An aspartate stood out at this binding site, carrying its negative charge on a helix beside a patch of leucine, isoleucine and valine. It belonged to a target protein labelled UDP-glucose, possibly one domain of a longer chain, and the binder was a 114-residue nanobody.

Target sequence: MAPVQVKKICCIGAGYVGGPTCAVIALKCPDIQVTIVDLNQARVDAWNSPDFALPIYEPGLVDVVKEARGRNLFFSTDVDKGIQEADLIFVSVNTPTKKSGVGAGLLLT

Starting nanobody: DVQLQESGGGLVQAGGSLRLSCAASGSVLSMYLMGWWRQAPGKEREFVARISDDGIKRLADSVKGRFTISIDSAENTLALQMNRLKPEDTAVYYCFAIGSALYWGQGTQVTVSS

Predicted starting complex, target first:
Amino acid sequence: MAPVQVKKICCIGAGYVGGPTCAVIALKCPDIQVTIVDLNQARVDAWNSPDFALPIYEPGLVDVVKEARGRNLFFSTDVDKGIQEADLIFVSVNTPTKKSGVGAGLLLT
Amino acid sequence: DVQLQESGGGLVQAGGSLRLSCAASGSVLSMYLMGWWRQAPGKEREFVARISDDGIKRLADSVKGRFTISIDSAENTLALQMNRLKPEDTAVYYCFAIGSALYWGQGTQVTVSS
């Protein structure tokens, strides 16, 4: 079996953990397309805001988004397309158990 | 840790109906998203339908008007009602859920004969 080459990552969940974490992945890995998907349109709109009125404050995050967004970082509500196209999927949605998981492997073929 | 098990597949003639069910070991109401994907022989898995935790539904264009997705909270199941089936609907149908991770069922075969 040939090694899987990851070219597209889909990160499910654009909240407090998923948004900043996956944005940093895009910054550090410019050859990988990172699409962060979330069903909440208002949250996605905020991540896409032209004046960088991001939905989450974290020191340095605006600079990460300024550099990577549009280059290899994208925010979308199209969860279905994100799953369809991804080589690797991160799951970072909040649940009552306060854990986010990674559903990778099931879609890496 | 969530396990999904599909049922209700089978052989049906074109124009017929089937109802798929997906039983979950965890609460279906606690999932961020649940739904159905399908895979025909030699094709990539394709999206069919989903329902989010706030009840908003989306169906693929190819099945709109024919398929309905719903949650039965009393039975703790996800259902897919498939009407006016076509031979092109022949596939293995997979239940999926997004919660603490992405979970897939084992699949149930649907075969639509002409």

All structures and binding outcomes here were computed, and none was measured. Residues were numbered sequentially along each chain, with no antibody scheme.

At the start, the aspartate, target D80, formed salt bridges with binder R50 and R58 in CDR2 and lay against framework residues W37 and F47. CDR1 and CDR3 met the hydrophobic patch. Every design altered the nanobody and was compared with its parent, the best design so far, called the reference.

The first design was M31F+Y32W in CDR1. M31 had no steady contact, while Y32 hydrogen-bonded to target D38 and the L39 backbone and rested against L39 and V93. The pair was expected to help and became the reference. W32 lost the hydrogen bonds but reached target I12 as well as L39 and V93, and F31 grazed target P96. Broader hydrophobic cover may have outweighed the polar losses.

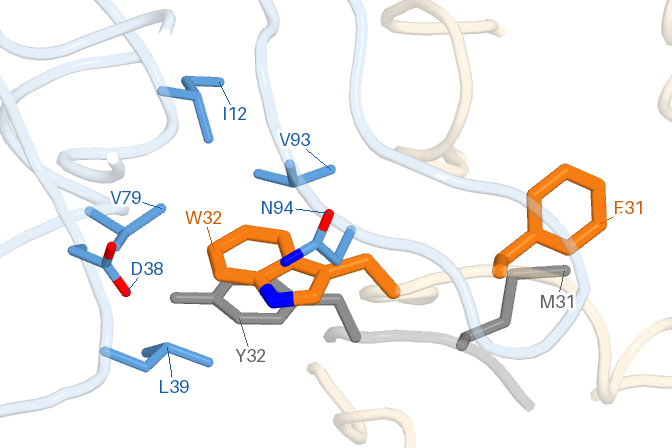
Y32W+M31F near target I12, D38, L39 and V93, with old side chains gray, new ones orange and target residues blue. The close-ups each come from a single predicted structure, whose polar contacts are dashed; the description keeps to bonds found in a majority of the models.

F31L+G99R replaced the ring near target P96 and a CDR3 glycine that skimmed target V91, V93 and T95. Predicted binding was weaker. L31 had no lasting contact, and R99 only brushed target V91, V93 and N94, perhaps adding a charge with no partner.

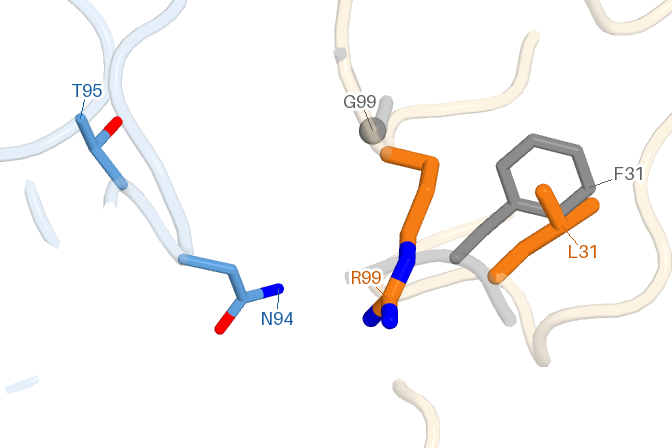
G99R+F31L with target N94 and T95.

W32Y+D53R changed the tryptophan on target I12, L39 and V93 and a CDR2 aspartate lying against target P96. This was predicted to destabilize the complex. The nanobody shifted, placing Y32 on target L39, V79, D80 and I83, while R53 bridged to target D80. The smaller ring may have anchored the earlier pose less well.

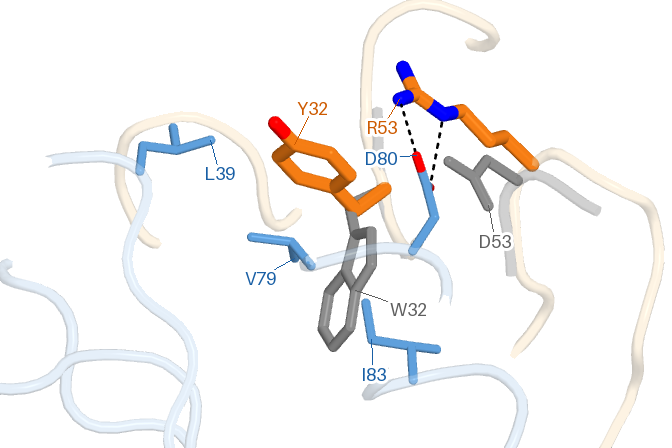
W32Y+D53R near target L39, V79, D80 and I83, with the old binder laid onto the new pose.

In CDR3, A101F+L102A altered residues that grazed target V91 and leaned on target I89, respectively. The changes were expected to hurt. F101 still only grazed V91 and A102 stayed on I89, while binder F96 and I98 gained packing against target I83 and V91. These contacts did not explain the loss.

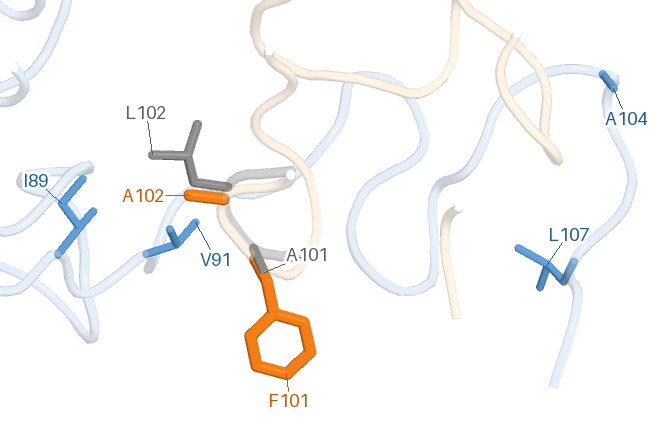
L102A+A101F beside target I89, V91, A104 and L107.

L33Y+R58Y+S100T spanned all three loops. R58 had bridged to target D80, while L33 lightly touched target L39 and V79, and S100 skimmed target V91, T95 and K98. Much weaker binding was predicted, with no reliable pose. Losing the salt bridge was one possible cause, and crowding at position 33 another.

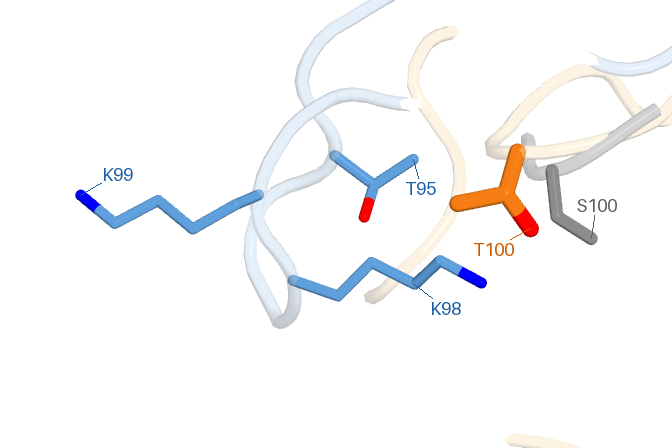
S100T near target T95, K98 and K99, laid onto the reference pose.

W32M+D53E exchanged the ring on target I12, L39 and V93 for a flexible chain and lengthened the acid against target P96. The complex was predicted to be strongly destabilized. The nanobody could not be placed with confidence, possibly because methionine lacked tryptophan's broad, rigid face.

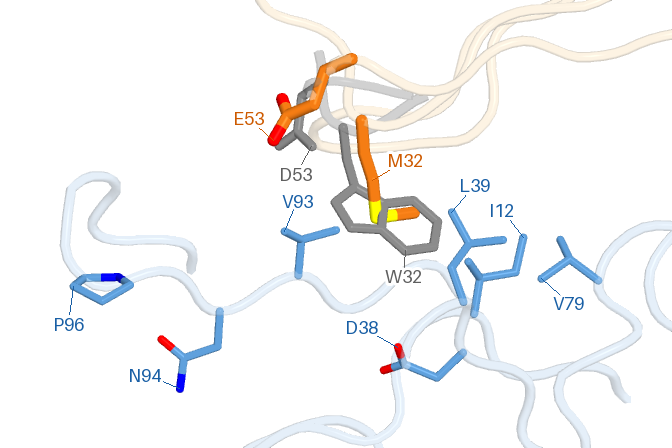
W32M+D53E with target I12, L39, V93 and P96.

W32Y+D53R+I56G revisited those two residues and added a change at I56, which had no steady target contact. It was expected to hurt badly, and its pose was uncertain. Since W32Y+D53R alone had cost less, glycine probably added harm, perhaps by loosening CDR2.

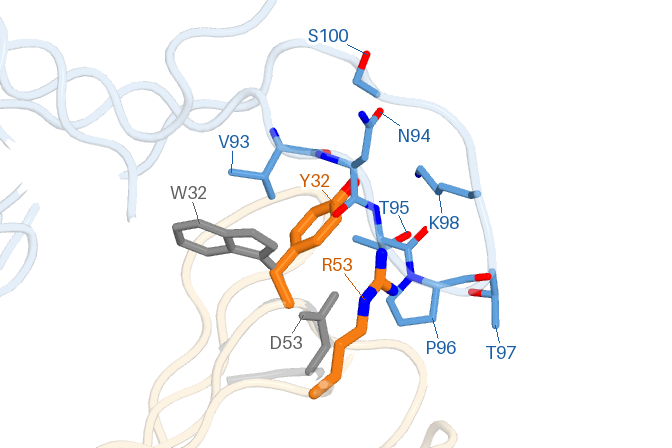
W32Y+D53R near target V93 to K98, laid onto the reference pose.

In L29V+R50K, the CDR1 leucine had brushed target P96, and the arginine had both packed and paired with target D80. This design was predicted to bind far more weakly, and no dependable pose emerged. Lysine kept the charge, so arginine's reach and flat guanidinium group may have mattered, though L29V could have contributed.

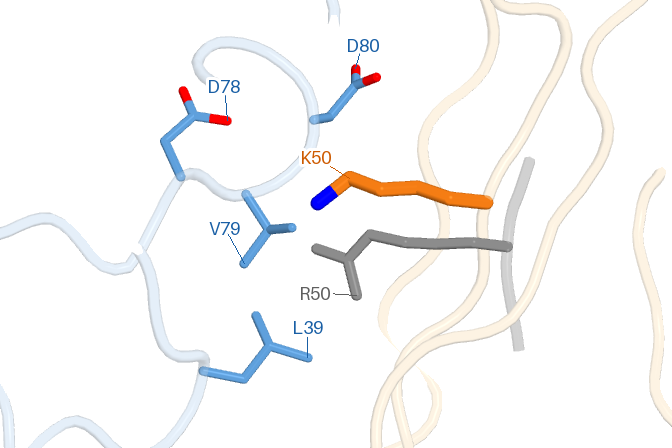
R50K near target L39, D78, V79 and D80.

D53R+G99K put positive charges in place of the aspartate on target P96 and the glycine near target V91, V93 and T95. Tighter binding was predicted, and both changes were carried forward. R53 hydrogen-bonded to target N94, while binder K99 only skimmed target V91 and V93. The new bond plausibly helped. Earlier designs with D53R had also lost W32, suggesting that its value depended on the accompanying changes.

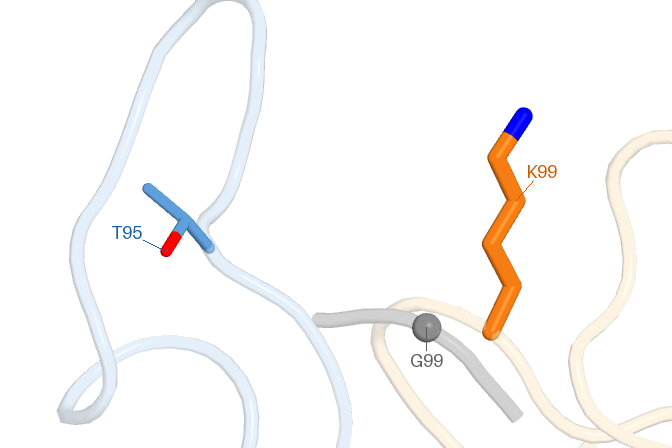
G99K beside target T95.

L33F+A101L enlarged two marginal contacts, one with target L39 and V79 and the other with target V91. The pair was expected to hurt greatly. No trustworthy pose was found, and one of these positions may have lacked room for the extra bulk.

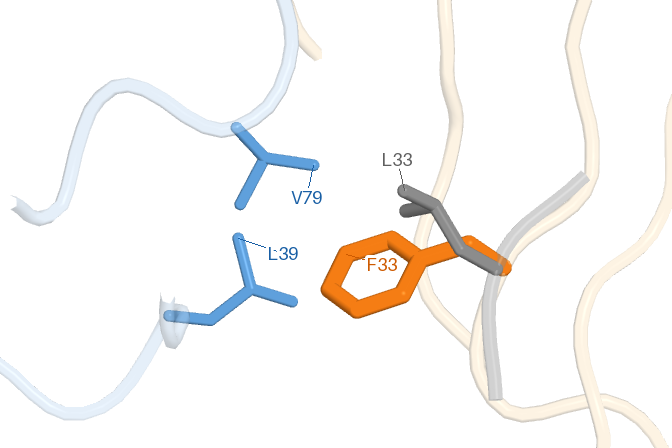
L33F near target L39 and V79, laid onto the reference pose.

R50Y+L102V replaced an arginine paired with target D80 and a leucine now in light contact with target I83, I89, V91 and L108. Predicted binding fell sharply, leaving the pose unresolved. Tyrosine could not form the salt bridge, a likely part of the cost.

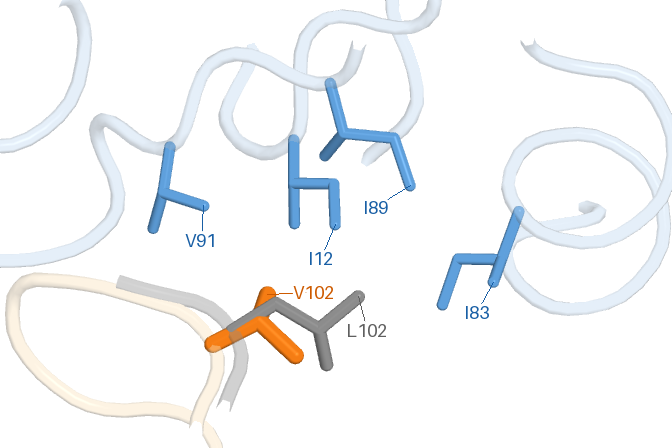
L102V near target I12, I83, I89 and V91, laid onto the reference pose.

R58H+I98M changed the arginine bridging target D78 and D80 and the CDR3 isoleucine on target I12. Severe destabilization was predicted, without a reliable structure. Histidine, short and mostly neutral, probably served the two acids poorly, although methionine's share was unknown.

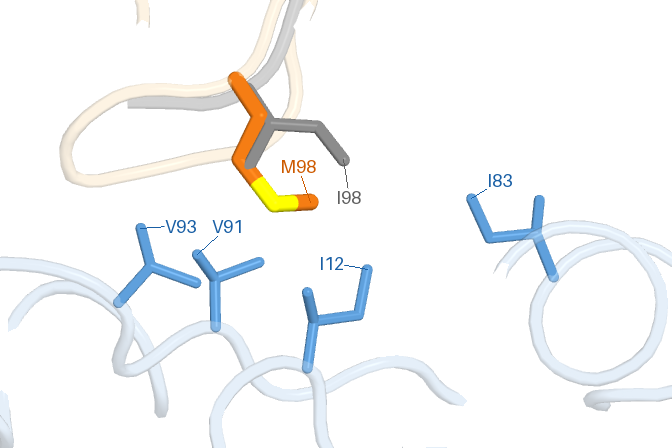
I98M near target I12, I83, V91 and V93, laid onto the reference pose.

Both arginines on target D80 were replaced in R50G+R58K. The design was predicted to bind much more weakly. K58 kept salt bridges to target D78 and D80 and lay against D80, but G50 had no steady contact. That pointed to the missing R50 as the likelier cause.

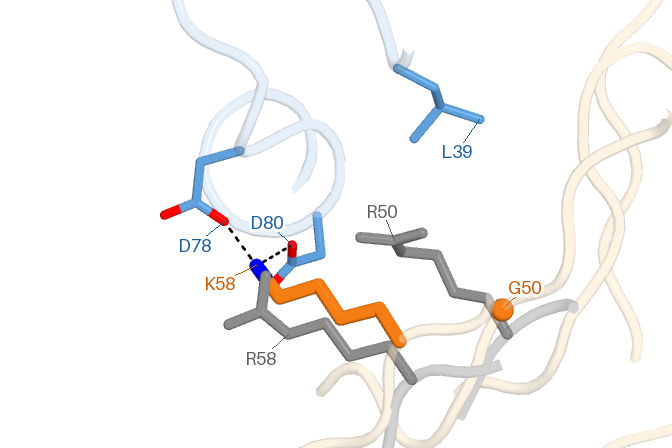
R58K+R50G with target L39, D78 and D80.

R53K+I98V+L102I made conservative changes to the hydrogen-bond partner of target N94, the isoleucine on target I12 and the leucine near target I89. Together they were expected to hurt considerably. I102 settled against target I83 and I89, but K53 lost contact and V98 only brushed target I12, V91 and V93. Shorter reach at 53 and 98 may have been responsible.

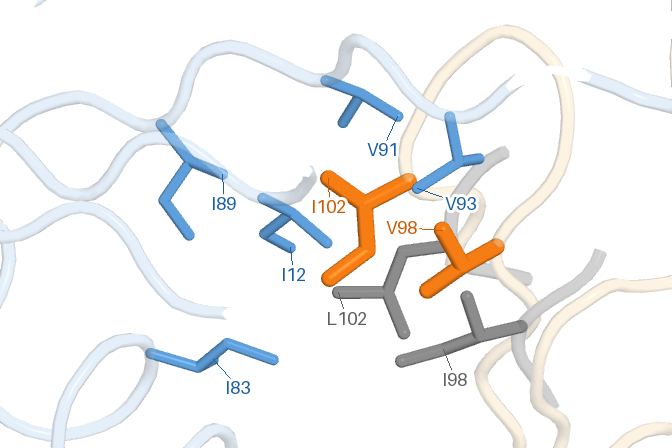
L102I+I98V among target I12, I83, I89, V91 and V93.

L33V+I98L+L102I reshuffled aliphatic residues that had grazed target L39 and V79, rested on target I12 and skimmed target I89, respectively. Far weaker binding was predicted. With no credible pose, contacts offered no explanation, though side-chain shape may have mattered beyond hydrophobicity.

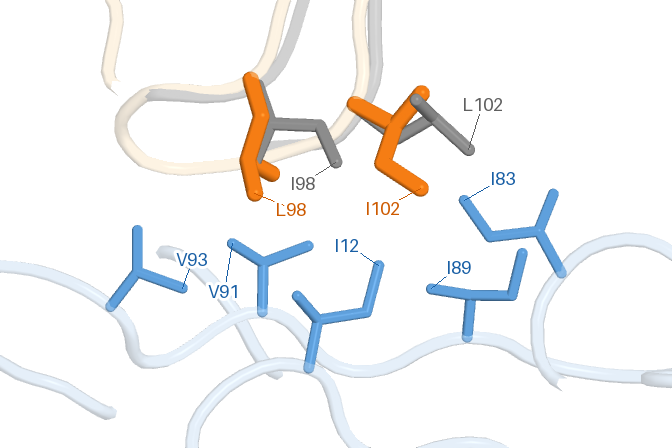
L102I+I98L near target I12, I83, I89 and V91, laid onto the reference pose.

F96L+K99Y+S100N changed CDR3. Binder F96 had no steady contact, K99 grazed target V91 and V93, and S100 grazed target V91 and A104. The set was predicted to stabilize the complex and became the reference. The new contacts were light: L96 with target I83, Y99 with target V91 and V93, and N100 with V91. Binder W32 and L102 gained packing against target V79 and I89, so the benefit may have come from better seating overall.

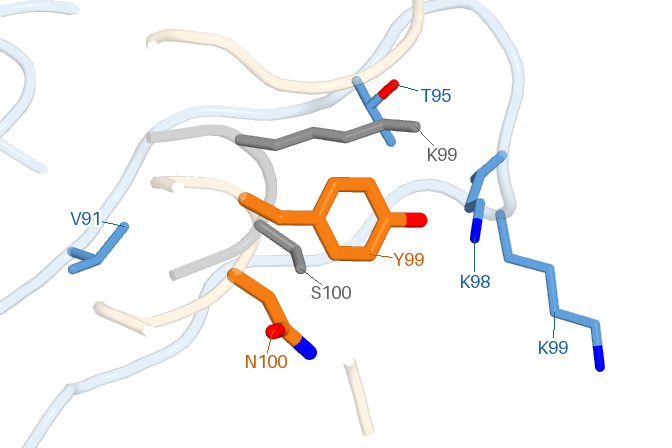
K99Y+S100N near target V91, T95, K98 and K99.

R50M+S52Y replaced the arginine on target D80 and a CDR2 serine that brushed target L39. A large loss of binding was predicted, and the pose was uncertain. Methionine offered length without charge, probably a poor match for the aspartate, and tyrosine may have added crowding.

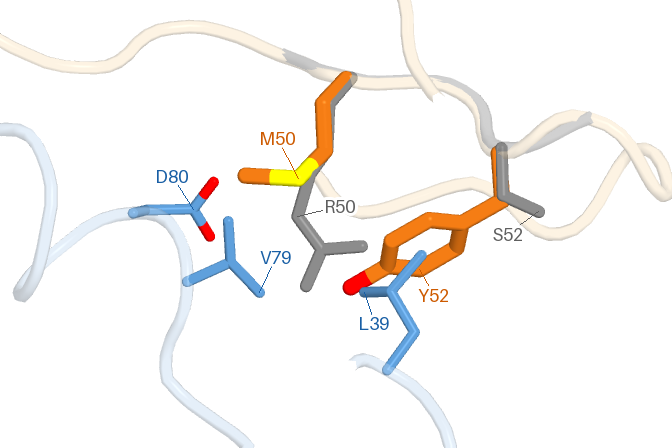
R50M+S52Y near target L39, V79 and D80, laid onto the reference pose.

The best design overall carried M31F+Y32W+D53R+F96L+G99Y+S100N. It had a confidently modelled interface and was predicted to bind far more tightly than the start.

Final sequence: DVQLQESGGGLVQAGGSLRLSCAASGSVLSFWLMGWWRQAPGKEREFVARISRDGIKRLADSVKGRFTISIDSAENTLALQMNRLKPEDTAVYYCLAIYNALYWGQGTQVTVSS

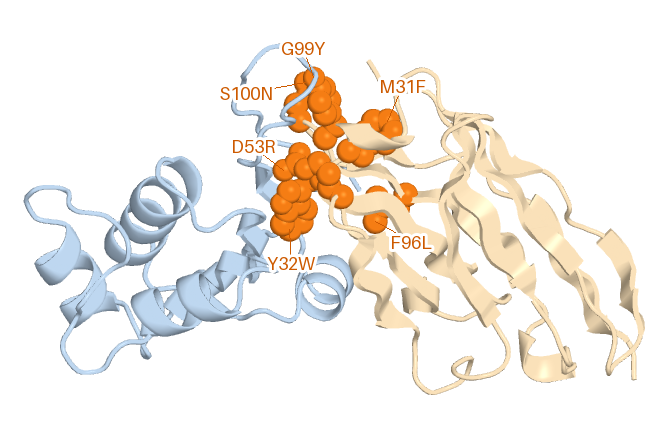
The final complex, with the target pale blue, the binder pale orange and side chains that differ from the start as orange spheres.

The predictions favored arginines at binder positions 50 and 58, both on target D80, with R58 also reaching D78. Around them, framework W37 and F47 packed against the target helix, while E44 and the R45 backbone hydrogen-bonded to target Q84. The hydrophobic patch was best served by tryptophan at 32, covering target I12, L39, V79 and V93 as well as nearby D38, with binder I98 on target I12 and binder L102 on target I83 and I89.

Every design that replaced W32, L33, R50, R58, I98 or L102 was predicted to bind more weakly, even with similar side chains, although those changes always came in combination. The predictions thus favored preserving that core and exploring edge positions such as 31, 53, 96, 99 and 100, where the outcome depended on the set of changes.